# Mutating a minibinder against a stage 0 sporulation protein A homolog

The target is a stage 0 sporulation protein A homolog from the Terrabacteria group, possibly a single domain of it: MVRLLIIEDEKAIQSVLYELLTEAGYRVTLANDGLEGLSQFEKQYFSLILLDIMMPKIDGYAVCEIIRKNSDIPIIMLTAMDEEEAQVKAFELQADDYITKPFSLKLVLMRIEAVLRRTKEKVENHNIFISHGIKLDTNRHTVEVNGKEINLTQLEFDILEVFMKHRNQVLTRDNLINQVWGYDFTGDEKAVNIHVMNLRRKLDIDCIQTVRGVGYKFESED

The starting design is an 84-residue minibinder: MNLQQIDDDWWAFLFRLKDGSALLVLARESEKGRGELKAMIRLKNANISEEKFKKLAKEAVEKLKKGEKPTVEEEGSEVEVEVR

Structure prediction before any mutation:
């Protein structure tokens, strides 16, 4: 049974999310603020975190930053802030997605399912991809650059996998969205650019080219 | 045990890292009820007593209230402190 942690201080929203997600078959743990959320995260394993930004004691930005010290667990931020700066901040702190308030319960459920589907699509076959000193092992879920293991979020790993499976092919933002987030993606295309930027930074190798007006390409060494 | 309210609007939390170190997290709740991160102190050893945790947290908050960067030593060495 998939376990979800919901970190949200507003009781009405908590209750609605609890009922929705329990009815969908998830095991739900609630936290009333960011510090309680961190405490619960330390005590138990979870498959995904729903994290409100505006909370007492410690806000969702800080919670996200702290969790990322230890974990690549999927994090979906809940926010009343839809400004570009807030979106950039959330993704720079390595959140996987975000949902602006007010939100539909159907959208929340679809976003959770999409994120979990990406993480559950484990390698059914062994695939090792090697290029530019990057070694991606989809079975072990590891990435090494020049022999040194690096930490990618689940989403960054999935993006790299898609690139390495389609080496030397130009992938449009729609191609990436469809293959990484799925056909039911309703988010902002700008999120794709931010995740690719974060991936580039972590690889620190000039292997992903922007093809202006079209998309991205992972170049083969040869 | 790993959570301490220092005064009316300051909180401290000890978050254990995988390498055996810990983050002493200090946050302050604003008048609007938003808990803003104010500092993170990286302790090399996560196994500190509750008494030591409370003392470190109180001292760090007193420095932060004065606009000063907390200075913390662990085993005679200065530890990493990030102020926000």
């Amino acid at each position: 049974m998939v376990r979800l942690l919901i970190i949200e201080d507003e009781k009405a929203i908590q209750s609605v999310l609890y009922e929705l997600l329990t009815e969908a078959g998830y095991r739900v743990t609630l936290a009333n603020d960011g510090l309680e959320g961190l405490s619960q995260f330390e005590k138990q394993y979870f498959s995904l975190i729903l994290l409100d930004i505006m909370m007492p004691k410690i806000d969702g930005y800080a919670v996200c930053e702290i969790i990322r010290k230890n974990s690549d667990i999927p994090i979906i931020m809940l926010t009343a802030m839809d400004e570009e700066e807030a979106q950039v901040k959330a993704f720079e702190l390595q959140a996987d997605d975000y949902i602006t308030k007010p939100f539909s319960l159907k959208l929340v459920l679809m976003r959770i399912e999409a994120v979990l589907r990406r993480t559950k699509e484990k390698v059914e076959n062994h695939n090792i991809f090697i290029s530019h000193g990057i070694k991606l092992d989809t079975n072990r879920h590891t990435v090494e650059v020049n022999g040194k293991e690096i930490n990618l979020t689940q989403l960054e790993f999935d993006i790299l996998e898609v690139f390495m499976k389609h080496r030397n092919q130009v992938l449009t933002r729609d191609n990436l969205i469809n293959q990484v987030w799925g056909y039911d993606f309703t988010g902002d295309e700008k999120a794709v650019n931010i995740h690719v930027m974060n991936l580039r930074r972590k690889l620190d190798i000039d292997c992903i080219q922007t093809v202006r007006g079209v998309g991205y390409k992972f170049e083969s060494e040869d | 045990m790993n959570l301490q309210q220092i005064d009316d609007d300051w909180w401290a939390f000890l978050f254990r890292l995988k390498d055996g170190s810990a983050l002493l997290v200090l946050a302050r709740e604003s008048e609007k009820g938003r808990g803003e991160l104010k500092a993170m102190i990286r302790l090399k050893n996560a196994n500190i007593s509750e008494e030591k945790f409370k003392k470190l947290a109180k001292e760090a908050v007193e420095k932060l209230k004065k606009g000063e960067k907390p200075t913390v030593e662990e085993e005679g060495s200065e530890v990493e402190v990030e102020v926000r």

The target site combines helical residues, including Leu35, Leu38, Phe41, Glu65 and Ile66, with Asn70 and a loop running from Met54 to Asp59. The binder faces it mainly with β-strands. Every structure and outcome here comes from prediction, with nothing measured in a laboratory.

Mutations are always in the binder. Each mutant is built on and compared with the current lead, initially the starting design.

## F15L

What happens when Phe15, on strand 2, becomes leucine?

The mutation is predicted to impair binding. Phenylalanine rests against target Leu38, Phe41 and Ile66, whereas leucine reaches only Leu38 and Glu42. Binder Trp11 also loses target Leu35. The smaller side chain probably cannot span this hydrophobic patch.

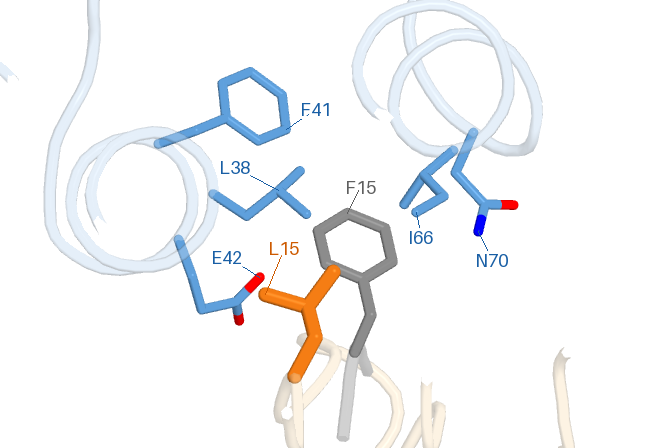
F15L is shown with the old side chain gray, the new one orange, and target residues including Leu38, Phe41 and Ile66 blue. These views use one predicted model apiece and draw its polar contacts as dashes; the text goes by what most predictions agree on, which may be fewer bonds.

## F13L and G35N

How does leucine at 13 fare alongside asparagine at 35?

Predicted binding diminishes. Leu13 keeps phenylalanine's contacts with target Leu35, Leu38 and Ser39. Gly35, on strand 4, hydrogen-bonds backbone to backbone with target Met55 and Asp59; asparagine instead meets Pro56 and bonds to the Lys57 backbone. Disturbed backbone pairing is a plausible cause, though the mutations are not separated.

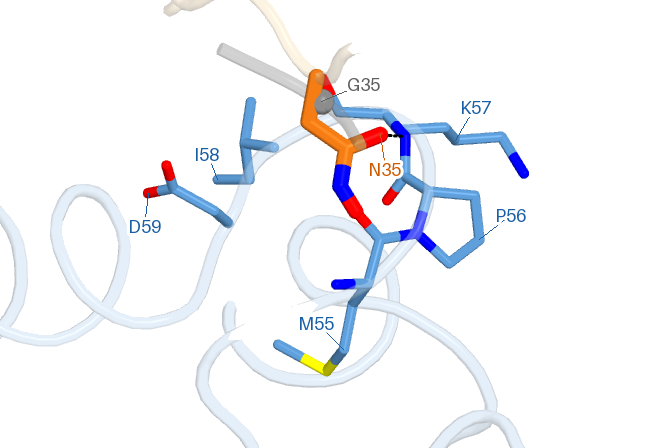
G35N appears beside the target loop from Met55 to Asp59.

## L17A

What does alanine do in place of Leu17, on strand 2?

It is predicted to diminish binding. Leucine leans on target Asn70, which alanine hardly reaches, and binder Lys18 also stops nestling against that residue. New contacts with target Ile58 and Ile66 apparently do not compensate.

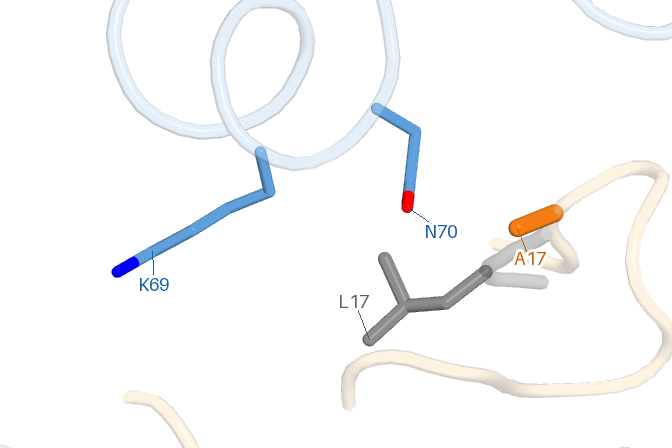
L17A is drawn with target Lys69 and Asn70.

## V25I and E36K

What follows from isoleucine at 25 and lysine at 36?

The pair is predicted to boost binding and becomes the current lead. On strand 3, Ile25 contacts target Ile66 as valine does, perhaps more snugly with its extra carbon. Position 36 only grazes target Lys57 and Asp59 either way, though lysine may suit the aspartate's charge. Binder Arg16 gains a salt bridge to target Glu42. Neither mutation can be credited alone.

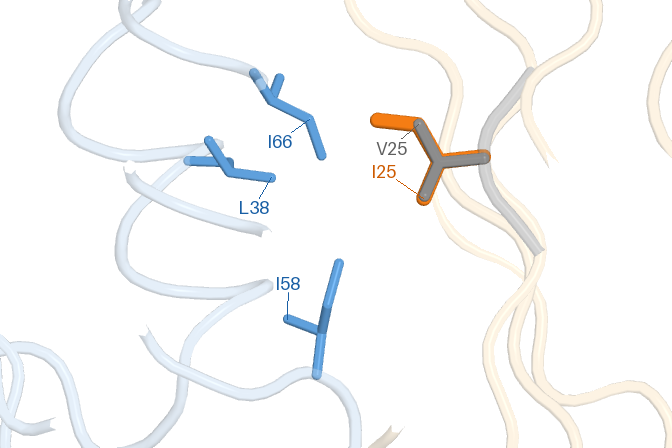
V25I is shown among target Leu38, Ile58 and Ile66.

## E29S and L37I

How do serine at 29 and isoleucine at 37 affect the interface?

Together they are predicted to impair binding severely. Ser29 trades glutamate's contact with target Pro56 for a hydrogen bond to the Lys57 backbone, while Ile37 keeps target Ala62 and adds Ile66. Elsewhere, the Arg16 salt bridge disappears, and binder Leu17 and Ala27 lose target Asn70 and Ile58. Such scattered losses suggest that the binder settles differently.

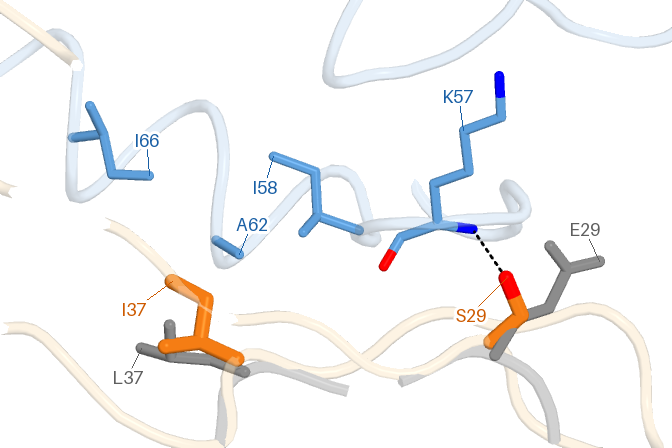
L37I and E29S appear near target Lys57, Ile58, Ala62 and Ile66, with the old binder overlaid on the new pose.

## R84Q

What if the C-terminal arginine becomes glutamine?

Predicted binding diminishes sharply. Arg84 forms a salt bridge with target Glu65, while neutral glutamine finds no lasting partner. Binder Glu82 also lies near Glu65, so the arginine may offset that repulsion too.

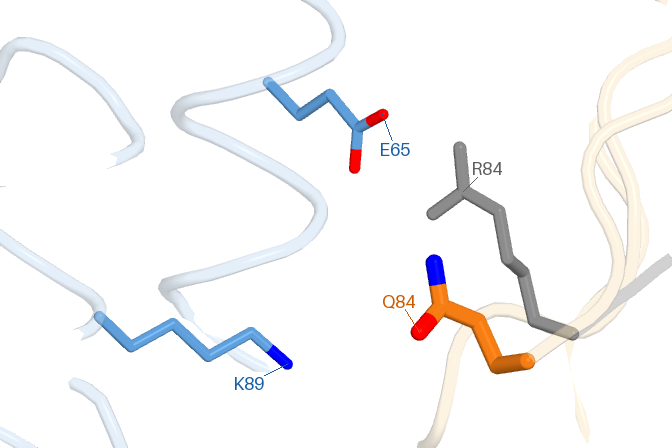
R84Q is drawn with target Glu65 and Lys89.

## L17M and L23I

What comes of replacing these leucines with methionine and isoleucine?

The mutant is predicted to impair binding. Met17 retains target Asn70 and adds Lys69, and Ile23, on strand 3, touches Lys69 as leucine does. With nothing lost, the contacts leave the decline unexplained.

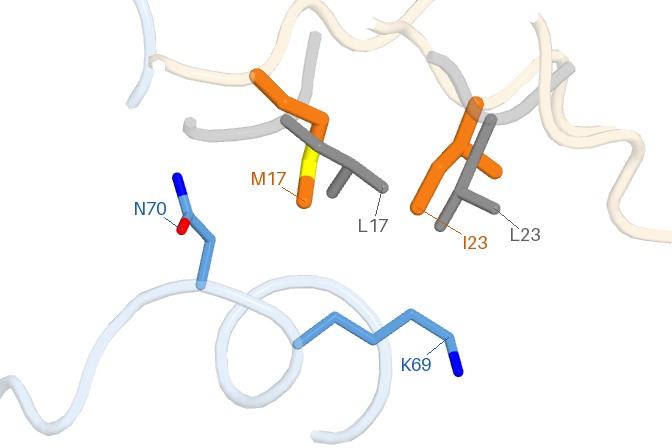
L17M and L23I are shown beside target Lys69 and Asn70.

## F13L and R34V

How does leucine at 13 fare with valine at 34?

This combination is predicted to improve binding and takes over as the current lead. Leu13 holds target Leu35 and Leu38 but releases Ser39. Val34, on strand 4, keeps target Met54 while giving up arginine's salt bridge to Asp59, which binder Lys36 now supplies. That handover may help, but both mutations arrive together.

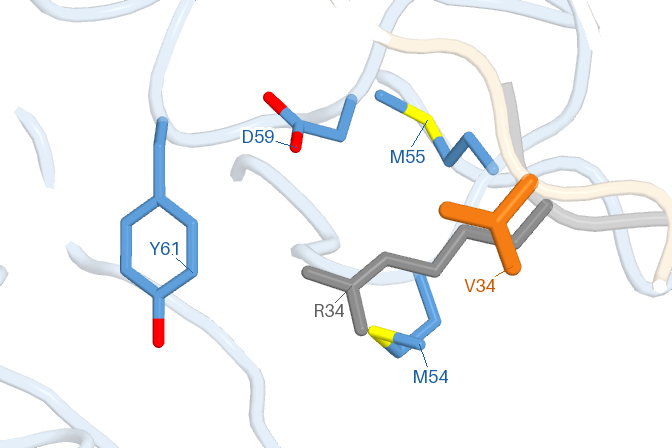
R34V appears with target Met54, Met55, Asp59 and Tyr61.

## D7S and K66R

What is the effect of serine at 7, on strand 1, and arginine at 66, in the binder's helix?

Predicted binding is essentially unchanged, and the current lead stays. Neither position touches the target consistently before or after. A new salt bridge between binder Glu82 and target Lys69 brings no evident benefit.

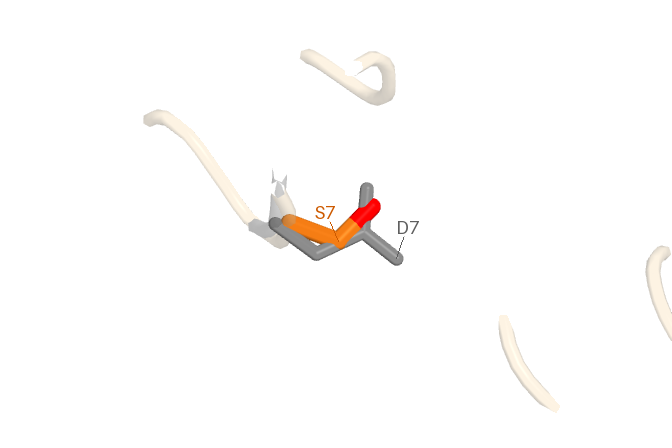
D7S is shown with the old binder overlaid on the new pose and no target residue near enough to draw.

## V34R

What happens if position 34 returns to arginine?

The reversal is predicted to diminish binding. Both side chains touch target Met54, but arginine does not recover its Asp59 salt bridge. Valine is therefore favored in this background, although the contacts, which even grow elsewhere, do not show why.

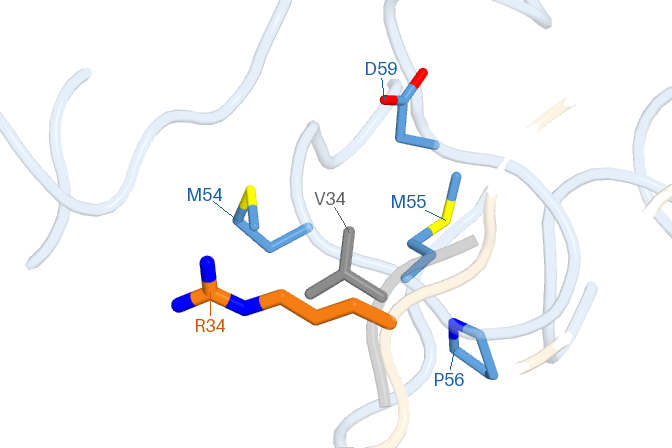
V34R is drawn near target Met54, Met55, Pro56 and Asp59.

## I25Q

What does glutamine do at position 25?

It is predicted to impair binding drastically. Isoleucine sits against target Ile66, but with glutamine the binder cannot be placed reliably, so no new contacts can be described. Burying a polar amide against a hydrophobic surface is probably costly.

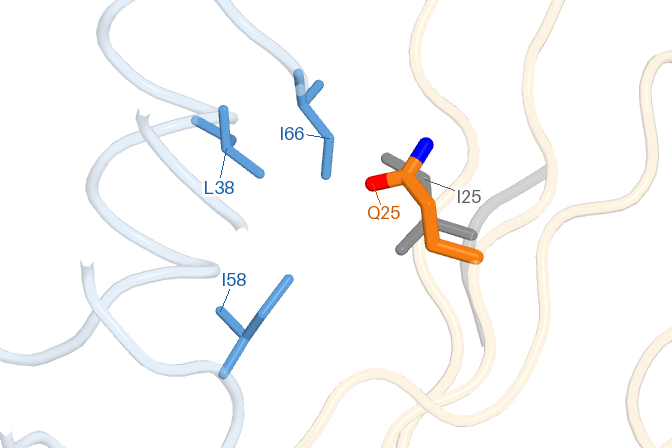
I25Q appears with target Leu38, Ile58 and Ile66.

## F15M and R84Q

How does methionine at 15 combine with glutamine at 84?

Predicted binding is greatly diminished. Met15 keeps target Leu38, Phe41 and Ile66 but drops Glu42, and binder Leu17 loses target Asn70. Gln84 again forfeits the bridge to target Glu65. Because R84Q alone is so damaging in an earlier lead, methionine's own effect remains uncertain.

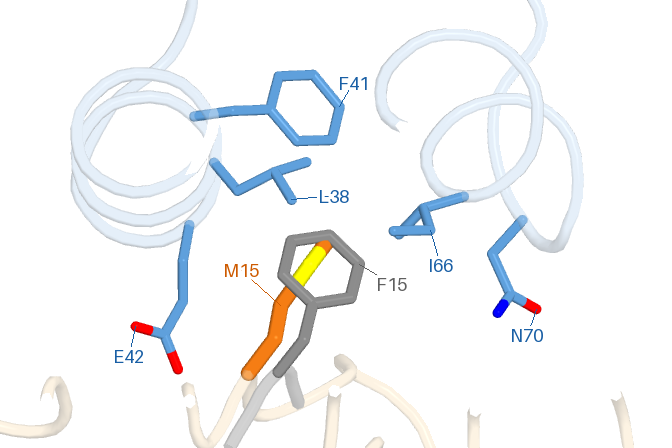
F15M is shown near target Leu38, Phe41, Glu42 and Ile66.

## M40K

What changes with lysine in place of Met40, on strand 4?

The mutation is predicted to impair binding heavily. Methionine lies along target Lys69. Lysine forms a salt bridge with target Glu65 but brings its positive charge close to Lys69. Repulsion and lost nonpolar contact likely outweigh the new bridge.

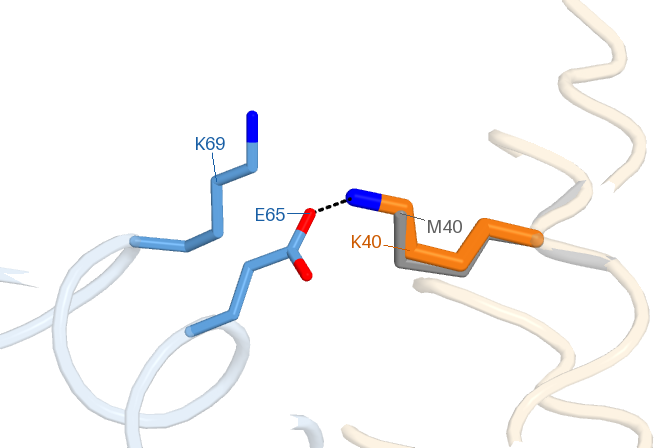
M40K appears beside target Glu65 and Lys69, with the old binder overlaid on the new pose.

## G35F

What results when Gly35 becomes phenylalanine?

Predicted binding diminishes steeply. The ring reaches target Asp33 and Leu35, but the backbone bonds to Met55 and Asp59 vanish. Binder Trp11, Ala27 and Glu29 also lose their contacts with that loop. Asparagine breaks the same bonds, suggesting that close pairing leaves little room for a side chain.

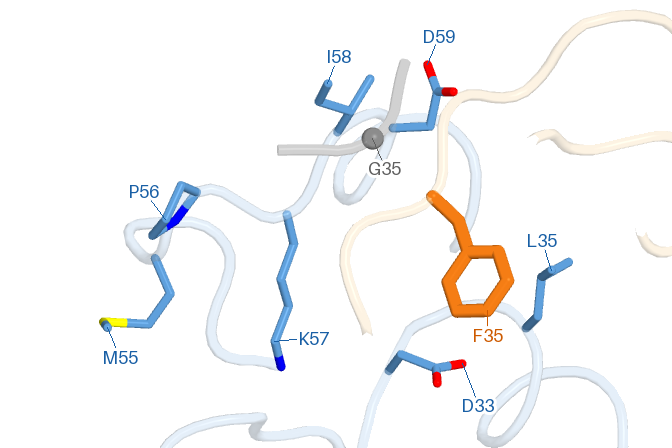
G35F is drawn with target Asp33, Leu35 and the loop from Met55 to Asp59.

## A27S

How does serine compare with alanine at 27, on strand 3?

Serine is predicted to boost binding, and this mutant becomes the current lead. It preserves alanine's contact with target Ile58 and adds a hydrogen bond to the Lys57 backbone. The small hydroxyl seems to secure the loop without crowding it.

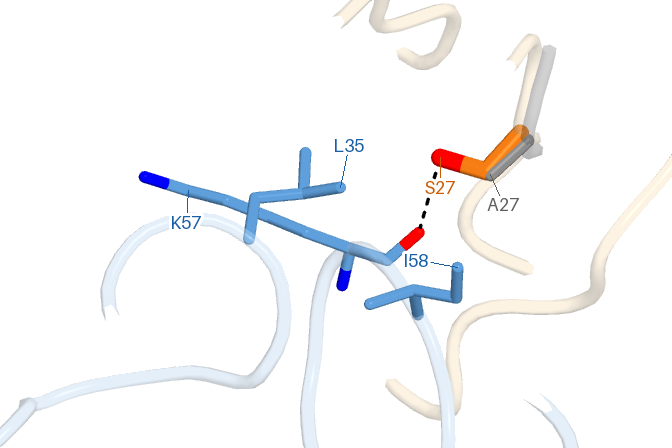
A27S is shown beside target Leu35, Lys57 and Ile58.

## L3I and V34R

What do isoleucine at 3 and arginine at 34 do together?

They leave predicted binding about level, so the current lead is kept. Ile3, on strand 1, touches target Leu35 just as leucine does. Arg34 retains target Met54 and this time bridges to Asp59, while binder Lys36 loses that bridge. One partner may simply replace the other. Binder Asn2 also gains hydrogen bonds to target Ser39 and Glu42.

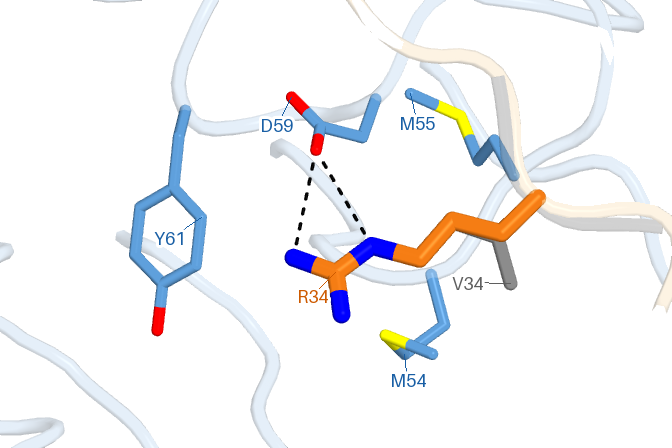
V34R appears near target Met54, Asp59 and Tyr61, with the old binder overlaid on the new pose.

## L13V and L17M

What is the result of valine at 13 with methionine at 17?

The pair is predicted to impair binding. Shorter Val13 keeps target Leu35 but no longer reaches Leu38, while Met17 again adds target Lys69 to Asn70. Reduced hydrophobic coverage could be responsible, but both mutants containing L17M fall behind, so either mutation may contribute.

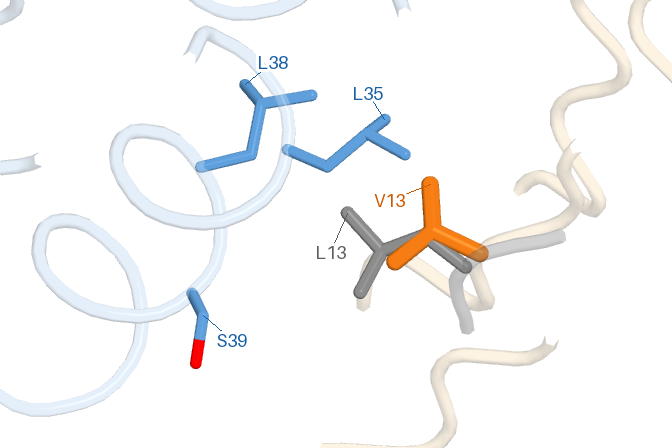
L13V is drawn with target Leu35, Leu38 and Ser39.

## What this target wants from a binder

The best design carries F13L, V25I, A27S, R34V and E36K, and is predicted to bind far better than the start, with a confidently modelled interface: MNLQQIDDDWWALLFRLKDGSALLILSRESEKGVGKLKAMIRLKNANISEEKFKKLAKEAVEKLKKGEKPTVEEEGSEVEVEVR

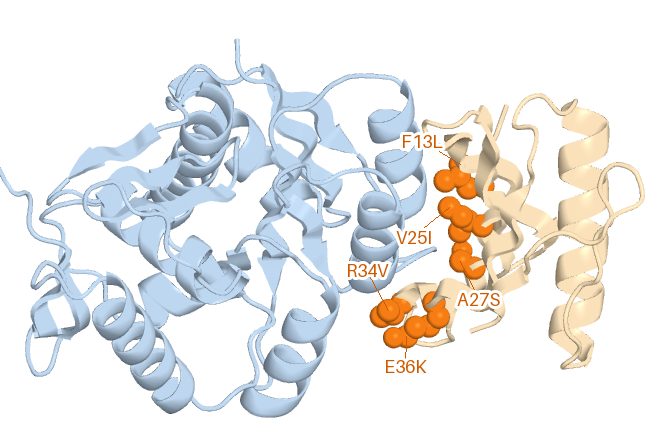
The final complex shows the target in pale blue, the binder in pale orange, and side chains that differ from the start as orange spheres.

Over the target's helices, the predictions favor hydrophobic side chains with enough reach: binder Phe15 across target Leu38, Phe41 and Ile66, binder Ile25 against Ile66, and probably binder Leu13 over Leu35 and Leu38. They also favor binder Leu17 beside target Asn70 and uncharged Met40 along target Lys69.

At the target's loop, they favor small binder residues: Gly35 for backbone pairing with Met55 and Asp59, Ser27 for its bond to the Lys57 backbone and, less firmly, Val34 against Met54. Positive charge is favored at binder position 84, opposite target Glu65, and the best design also pairs its Lys36 with target Asp59.

The predictions argue against shrinking binder positions 15 and 17 to leucine and alanine respectively, and against glutamine at 25 or 84, bulk at 35 and lysine at 40. An added salt bridge or hydrogen bond appears most useful when the surrounding contacts survive.